Biochemist: The target is a bacterial CHP02436-containing protein.

Target sequence: MERIDKIEFAEIVKNRTKKFVVDNIRLFRDLPKTEEARIIGRQLLRSSSSVGANYRAACRARSKAEFGAKLSIVVEEADESVFWMEIMIEAEIMHAEKINPLMAEGTEILKIVSAARRTTMEK

Starting nanobody: QLQLQESGPGLVKPSETLSLTCTVSGGSISSGFYLWSWIRQPPGKGLEWIGHIQGGINTKYNPSLENRVTISVDTSKNQFSLKLSSVTAADTAVYYCARNRLTPSPYLDIDYRGQGTLVTVSS

In silico complex, binder last:
């Protein structure tokens, strides 16, 4: 186990959140052609895209306070993304087998950015 | 469970290219969550990190080797590969493929490693 510096951490998470966005786009393409699947899918696309875009923006923050504020947005959007995927399973919009890997990834992103926000907000 | 298996020639001539493949079973190599790494151990020496690939796309290499190293992915076979060009006797080592995981307290942890394969550079 090696502690990594802030630049390495940011690069790893930027790549990870970008991949999360791409994977959610692929999921959207595989959704059923029903009105409810389209509506819920658009919500997930918006929130997951926000995760990637706002984490990238957070990495350009010029202060600790700005970074923390941007991270709060990422946390909210990651949590919302997990919520929409839960809805897709529970409403039987998509098979859990197709959703679970991506939902697990969203949950791990949420854990990582939540810990980073907590560390940033500490005095 | 997740398994990693190295394969490739055990003997390579000087100045040629060392080529190894790691086959991953029990998990997807395309996940953005993990880093897929190559490491090696020359006889009588410690482990040396060669490089990794994240999300099937994003590579980072050991600066001492970067001129000679390529890591790539074949997602259809769930494999990642190492090419090391212009080898010399100094490249004789046991080569391992591994999976790294980013933890919330920003460490890179090896959670799975292959058994290793000896590659000898010799005339």
């Amino acid at each position: 186990m090696e502690r990594i510096d802030k630049i390495e951490f940011a690069e790893i998470v930027k790549n990870r959140t970008k991949k999360f966005v791409v994977d959610n786009i692929r999921l959207f393409r595989d959704l059923p052609k029903t009105e409810e699947a389209r509506i819920i899918g658009r919500q997930l696309l918006r929130s997951s895209s926000s995760v990637g875009a706002n984490y990238r923006a957070a990495c350009r923050a010029r202060s600790k306070a700005e970074f923390g504020a941007k991270l709060s947005i990422v946390v909210e959007e990651a949590d919302e993304s997990v919520f929409w995927m839960e809805i897709m399973i529970e409403a039987e919009i998509m098979h859990a087998e197709k959703i679970n890997p991506l939902m697990a990834e969203g949950t791990e992103i949420l854990k990582i950015v939540s810990a980073a926000r907590r560390t940033t907000m500490e005095k | 469970q997740l398994q990693l298996q190295e394969s490739g020639p055990g003997l390579v001539k000087p100045s040629e290219t060392l080529s190894l493949t790691c086959t991953v079973s029990g998990g997807s190599i395309s996940s953005g969550f993990y880093l897929w790494s190559w490491i090696r151990q020359p006889p009588g020496k410690g482990l040396e990190w060669i490089g990794h690939i994240q999300g099937g796309i994003n590579t980072k290499y050991n600066p001492s080797l970067e001129n000679r190293v390529t890591i790539s992915v074949d997602t259809s076979k769930n494999q990642f590969s190492l090419k090391l060009s212009s080898v010399t006797a100094a490249d004789t080592a046991v080569y391992y493929c591994a999976r790294n995981r980013l933890t919330p307290s920003p460490y890179l942890d090896i959670d799975y490693r292959g058994q290793g394969t000896l590659v000898t550079v010799s005339s």

Structural biologist: None of these binders has been made or tested, so the structures and binding effects alike are predictions.

Biochemist: With the starting nanobody as the reference, what does P104S do?

Structural biologist: Pro104, in CDR3, grazes the target's Ile112 and Ala115. The mutation is expected to reduce affinity. No reliable binding pose emerges; perhaps the loop needs proline's rigidity.

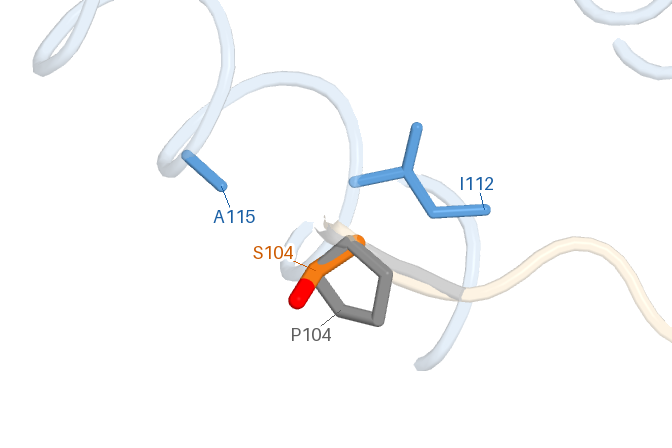
P104S near target Ile112 and Ala115, with the old side chain gray, the new one orange and target residues blue. The close-ups each come from a single predicted structure, whose polar contacts are dashed; the text follows the consensus of the predictions, so the two can differ.

Biochemist: What about L108K, in the same loop?

Structural biologist: Leu108 rests against target Ile4 and Ile12, and its backbone hydrogen-bonds to that of Glu2. Lysine is predicted to be deleterious. The complex becomes uncertain, plausibly because a charge suits those isoleucines poorly.

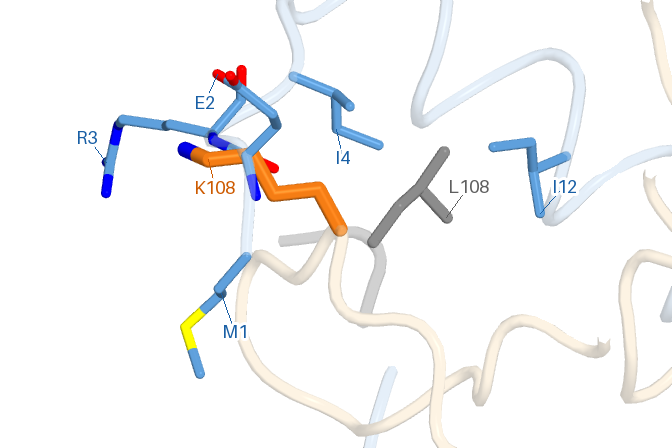
L108K overlaid on the reference pose, with target Glu2, Ile4 and Ile12.

Biochemist: And S30Y, in CDR1?

Structural biologist: Ser30 only brushes target Lys19. Tyrosine is expected to reduce affinity. The variant cannot be placed with confidence, so its contacts offer no explanation.

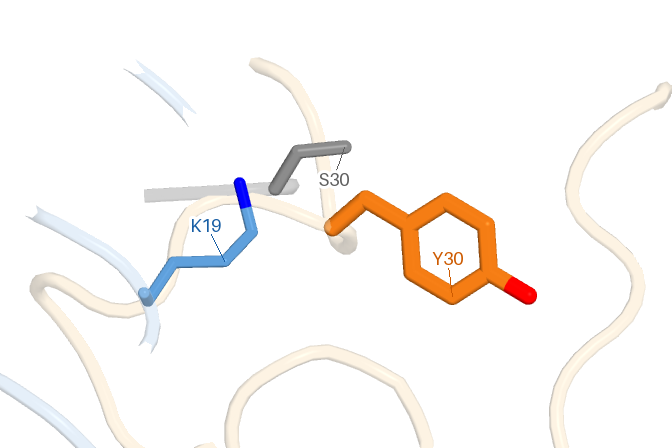
S30Y beside target Lys19.

Biochemist: How does G55E fare in CDR2?

Structural biologist: Gly55 has no consistent contact with the target. This trial is predicted to be deleterious and yields no dependable pose. The loop may need glycine's backbone freedom.

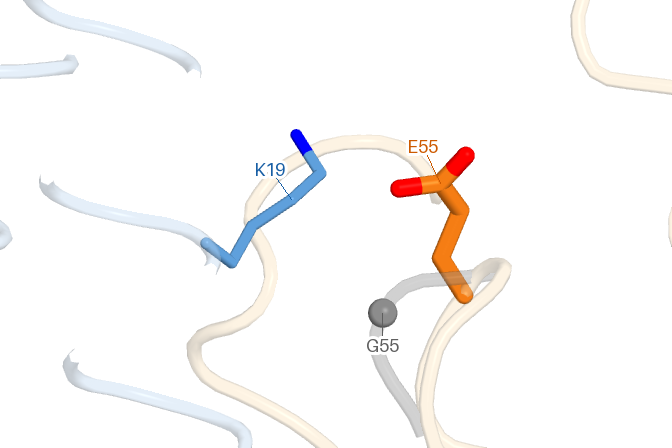
G55E overlaid on the reference pose, near target Lys19.

Biochemist: And next door, Q54Y?

Structural biologist: Gln54 lies against target Ile12 and Asn15, hydrogen-bonding to Asn15 and the Ile12 backbone. The swap is expected to reduce affinity. The binding mode is unresolved, but tyrosine probably cannot reproduce the amide's bonds.

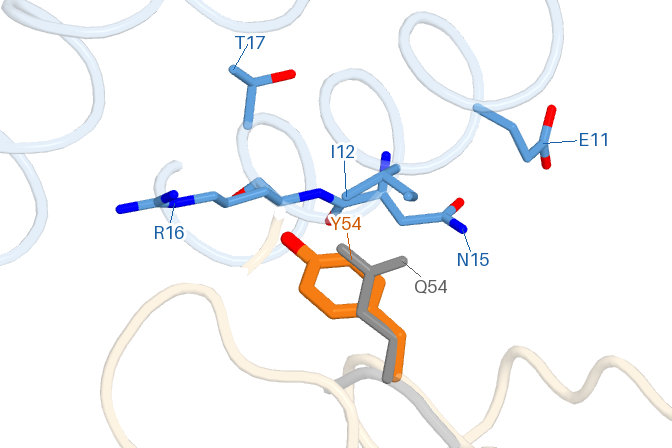
Q54Y overlaid on the reference pose, with target Ile12 and Asn15.

Biochemist: What happens with L108Y?

Structural biologist: This again replaces the leucine lying against target Ile4 and Ile12. It is predicted to be deleterious, with no trustworthy pose. The ring may be too bulky for that spot.

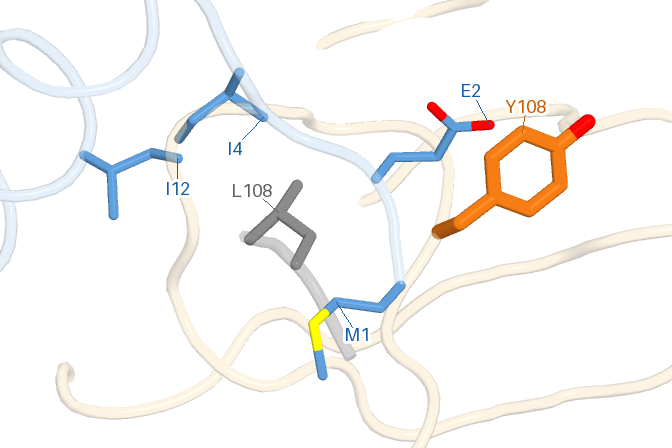
L108Y overlaid on the reference pose, with target Glu2, Ile4 and Ile12.

Biochemist: What about F33Y, in CDR1?

Structural biologist: Phe33 leans on target Arg16. Adding a hydroxyl is expected to enhance affinity greatly, and this variant becomes the reference. Tyr33 contacts target Arg16, Lys19, Phe20 and Glu105 and hydrogen-bonds to Asp23, which likely anchors the ring. Elsewhere, binder His52 gains a hydrogen bond to target Glu8, and binder Lys60 a salt bridge to target Asp5, though binder Gln54 loses its bond to Asn15.

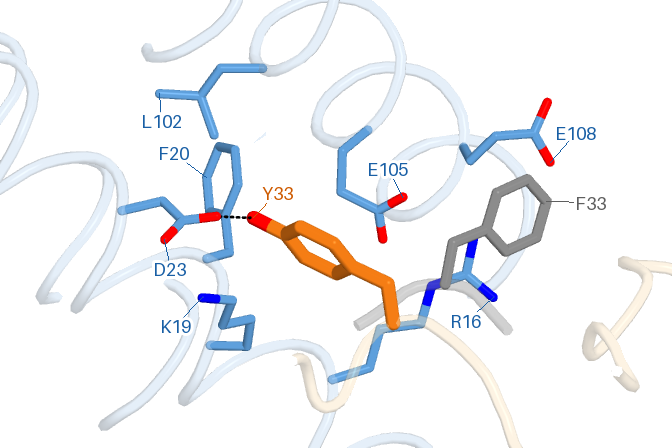
F33Y among target Arg16, Lys19, Phe20, Asp23 and Glu105.

Biochemist: On that background, what does N58Y do?

Structural biologist: Asn58, in CDR2, skims target Glu11, Ile12 and Asn15. The mutation is predicted to be deleterious. Tyr58 reaches target Asn15 and Lys18, but binder Tyr33 loses its packing against Phe20 and Asp23, suggesting that the new contact compromises a more valuable one.

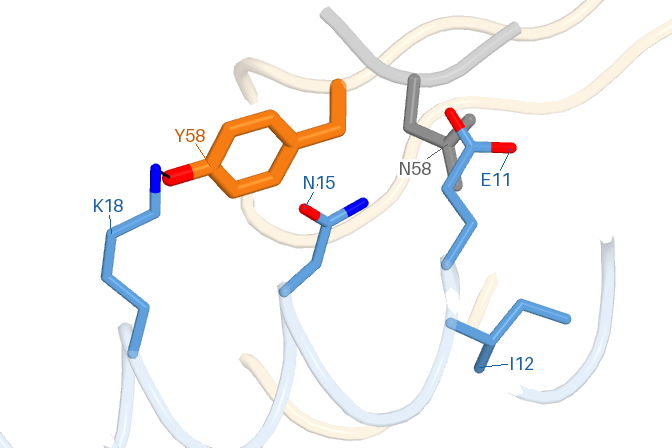
N58Y with target Glu11, Ile12, Asn15 and Lys18.

Biochemist: And S31A, in CDR1?

Structural biologist: Ser31 makes glancing contact with target Lys19. Alanine is expected to reduce affinity. It has no lasting contact, and binder Tyr33 loses its hydrogen bond to target Asp23, so the serine may help position the loop.

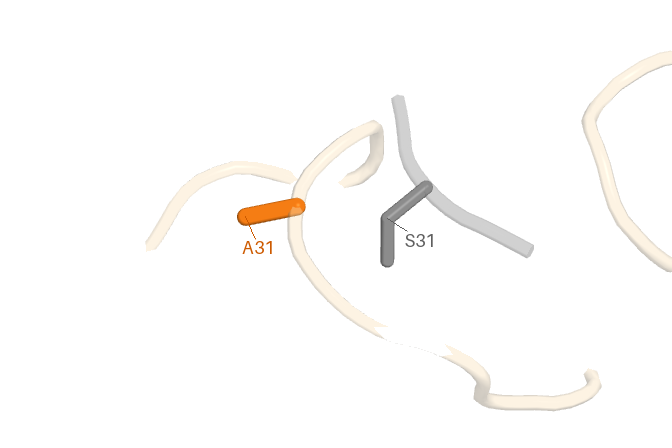
S31A, with the reference binder overlaid on the new pose and no target residue close enough to draw.

Biochemist: What does P106L do in CDR3?

Structural biologist: Pro106 sits against target Phe9. Leucine is predicted to be beneficial and joins F33Y in the reference. It keeps Phe9 and extends to target Ile112 and Ala115, probably covering this hydrophobic patch more fully. Binder Pro104 also picks up target Glu108.

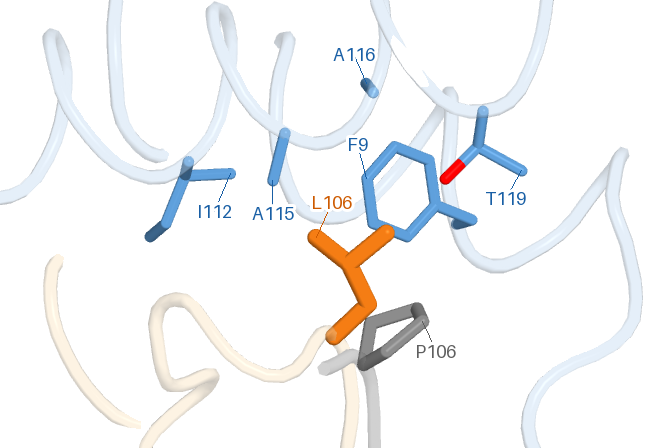
P106L with target Phe9, Ile112 and Ala115.

Biochemist: How does P104S fare in this setting?

Structural biologist: Pro104 now nestles against target Glu108, Lys111 and Ile112. Serine is again expected to reduce affinity. It retains only Lys111, and binder Leu106 loses Ile112. Proline likely supplies both packing surface and loop shape.

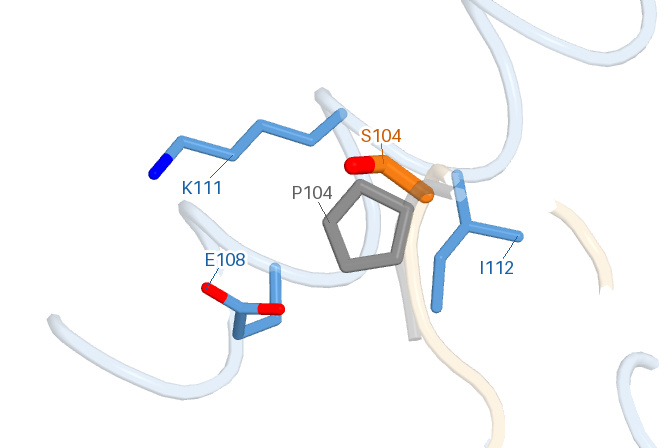
P104S with target Glu108, Lys111 and Ile112.

Biochemist: What about L102W, also in CDR3?

Structural biologist: The binder's Leu102 fits among target Phe9, Ile12 and Ile112, with a backbone hydrogen bond to Arg16. Tryptophan is predicted to be strongly deleterious. No convincing pose remains, presumably because the ring overfills the site.

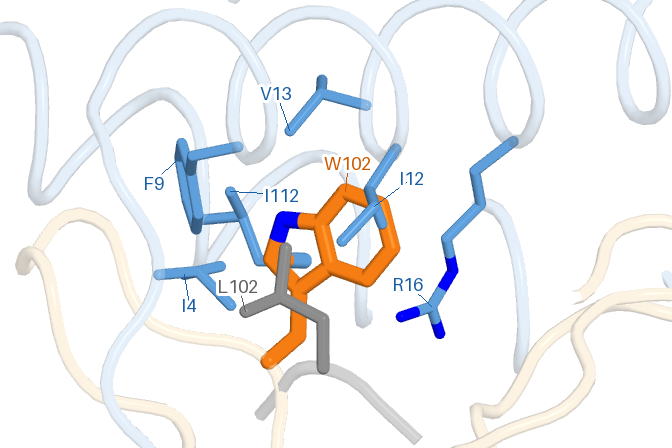
L102W amid target Phe9, Ile12, Arg16 and Ile112.

Biochemist: And L102V?

Structural biologist: This shortens the side chain in that same hydrophobic cluster. It is expected to reduce affinity sharply. Valine keeps leucine's partners and adds target Ile4, so its own contacts do not explain the drop. However, binder Leu106 loses target Ile112 and binder Leu108 loses target Ile12, hinting that leucine's shape supports the surrounding packing.

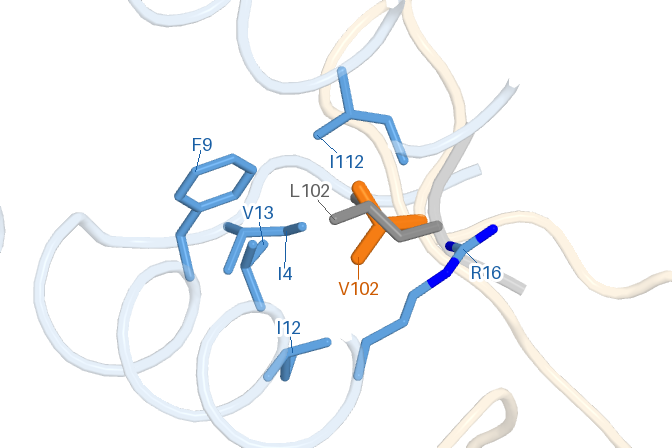
L102V amid target Ile4, Phe9, Ile12 and Ile112.

Biochemist: What does the reversion Y33F do?

Structural biologist: Tyr33 spans target Arg16, Lys19, Phe20 and Glu105 and hydrogen-bonds to Asp23. Removing its hydroxyl is predicted to be highly deleterious. Phenylalanine keeps only Glu105, and the salt bridge from binder Arg101 to that glutamate disappears. This supports the idea of the hydroxyl as an anchor.

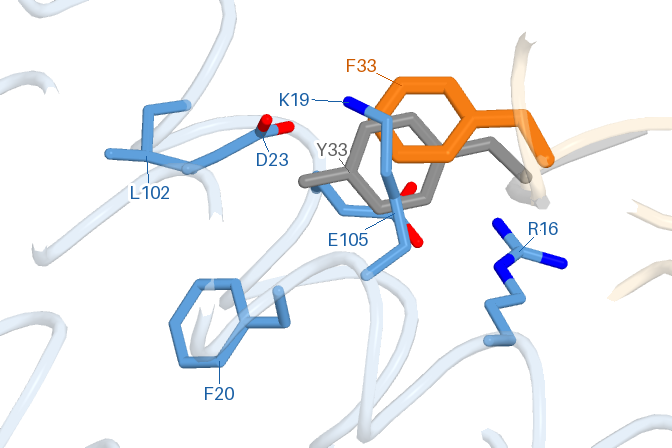
Y33F with target Arg16, Lys19, Phe20, Asp23 and Glu105.

Biochemist: And Q54Y on the current reference?

Structural biologist: Gln54 still touches target Ile12 and Asn15 and bonds to the Ile12 backbone. Here too, tyrosine is expected to reduce affinity. It lies against target Glu11, Ile12 and Asn15 without that hydrogen bond, for which packing seems a poor substitute.

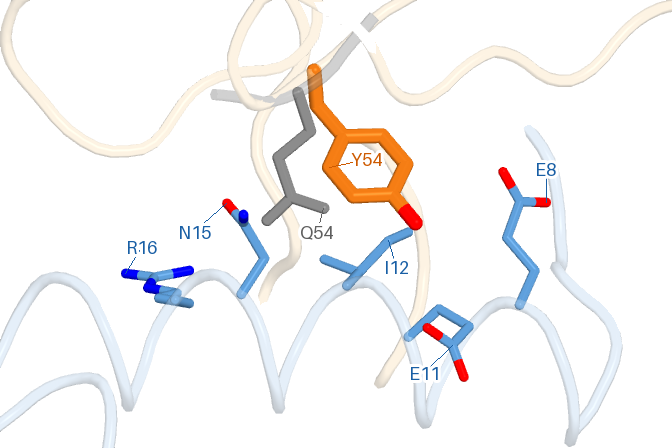
Q54Y beside target Glu11, Ile12 and Asn15.

Biochemist: How about L108I?

Structural biologist: Leu108 contacts target Ile4 and Ile12. The mutation is predicted to be neutral, so the reference keeps leucine. Isoleucine holds Ile4, loses Ile12 and makes a backbone hydrogen bond with target Glu2. A similarly sized aliphatic residue appears acceptable here.

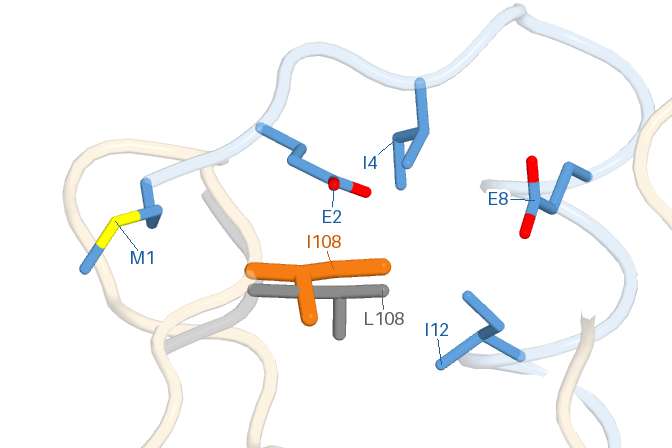
L108I with target Glu2, Ile4 and Ile12.

Biochemist: What happens with L102D?

Structural biologist: The binder's Leu102 occupies the patch formed by target Phe9, Ile12 and Ile112. Aspartate is expected to reduce affinity severely. The model settles on no clear pose; burying a carboxylate among nonpolar side chains is probably too costly.

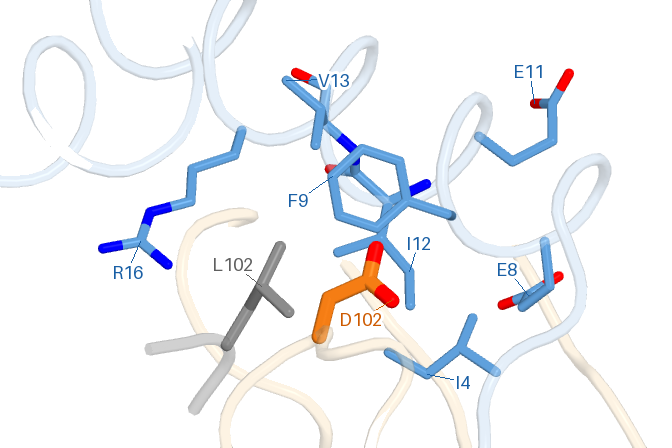
L102D overlaid on the reference pose, with target Phe9, Ile12 and Arg16.

Biochemist: And G32S, in CDR1?

Structural biologist: Gly32 lightly contacts target Asn15, Arg16 and Lys19. Serine is predicted to be beneficial and enters the reference. It settles against Asn15 and Lys19, perhaps filling a small polar gap. Binder Asn58 also gains a hydrogen bond to target Glu8, and binder Leu108 regains its backbone bond with target Glu2, although binder Leu106 slips off Ile112.

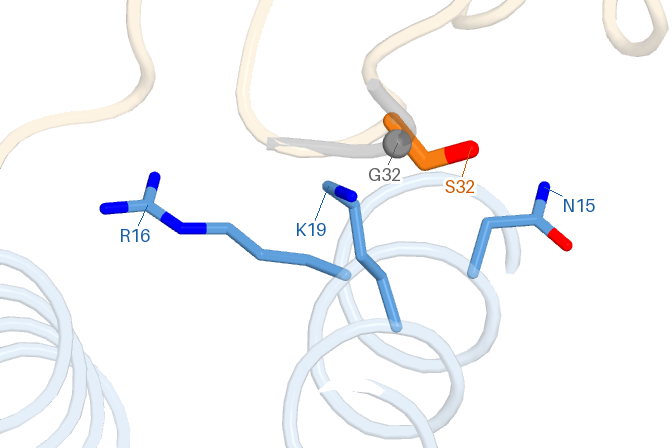
G32S beside target Asn15, Arg16 and Lys19.

Biochemist: Which design comes out best overall?

Structural biologist: The one combining G32S, F33Y and P106L, which together are expected to enhance affinity greatly over the start, with a confidently modelled interface.

Final sequence: QLQLQESGPGLVKPSETLSLTCTVSGGSISSSYYLWSWIRQPPGKGLEWIGHIQGGINTKYNPSLENRVTISVDTSKNQFSLKLSSVTAADTAVYYCARNRLTPSLYLDIDYRGQGTLVTVSS

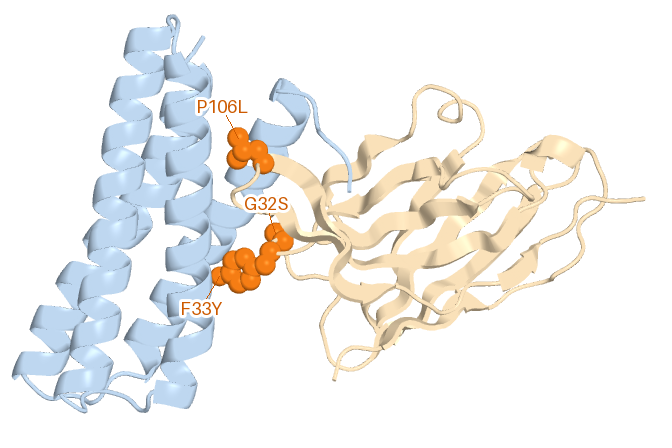
The final complex, with the target pale blue, the binder pale orange and the side chains that differ from the start as orange spheres.

Biochemist: So what does this target want from a binder?

Structural biologist: The predictions favor polar anchors alongside a closely fitted hydrophobic CDR3. On the polar side, they favor tyrosine at binder position 33 to reach target Asp23, serine at 32 against target Asn15 and Lys19, and glutamine at 54 to bond with the target's Ile12 backbone.

In CDR3, they favor leucines at 102 and 106 over the patch around target Phe9, proline at 104, and leucine or isoleucine at 108 against target Ile4. Binder position 102 looks especially demanding, since larger, smaller and charged replacements all carry heavy predicted penalties. The predictions also argue against lysine at 108, tyrosine at 30, 54, 58 or 108, alanine at 31 and glutamate at 55, so even positions with little target contact cannot be assumed free to change.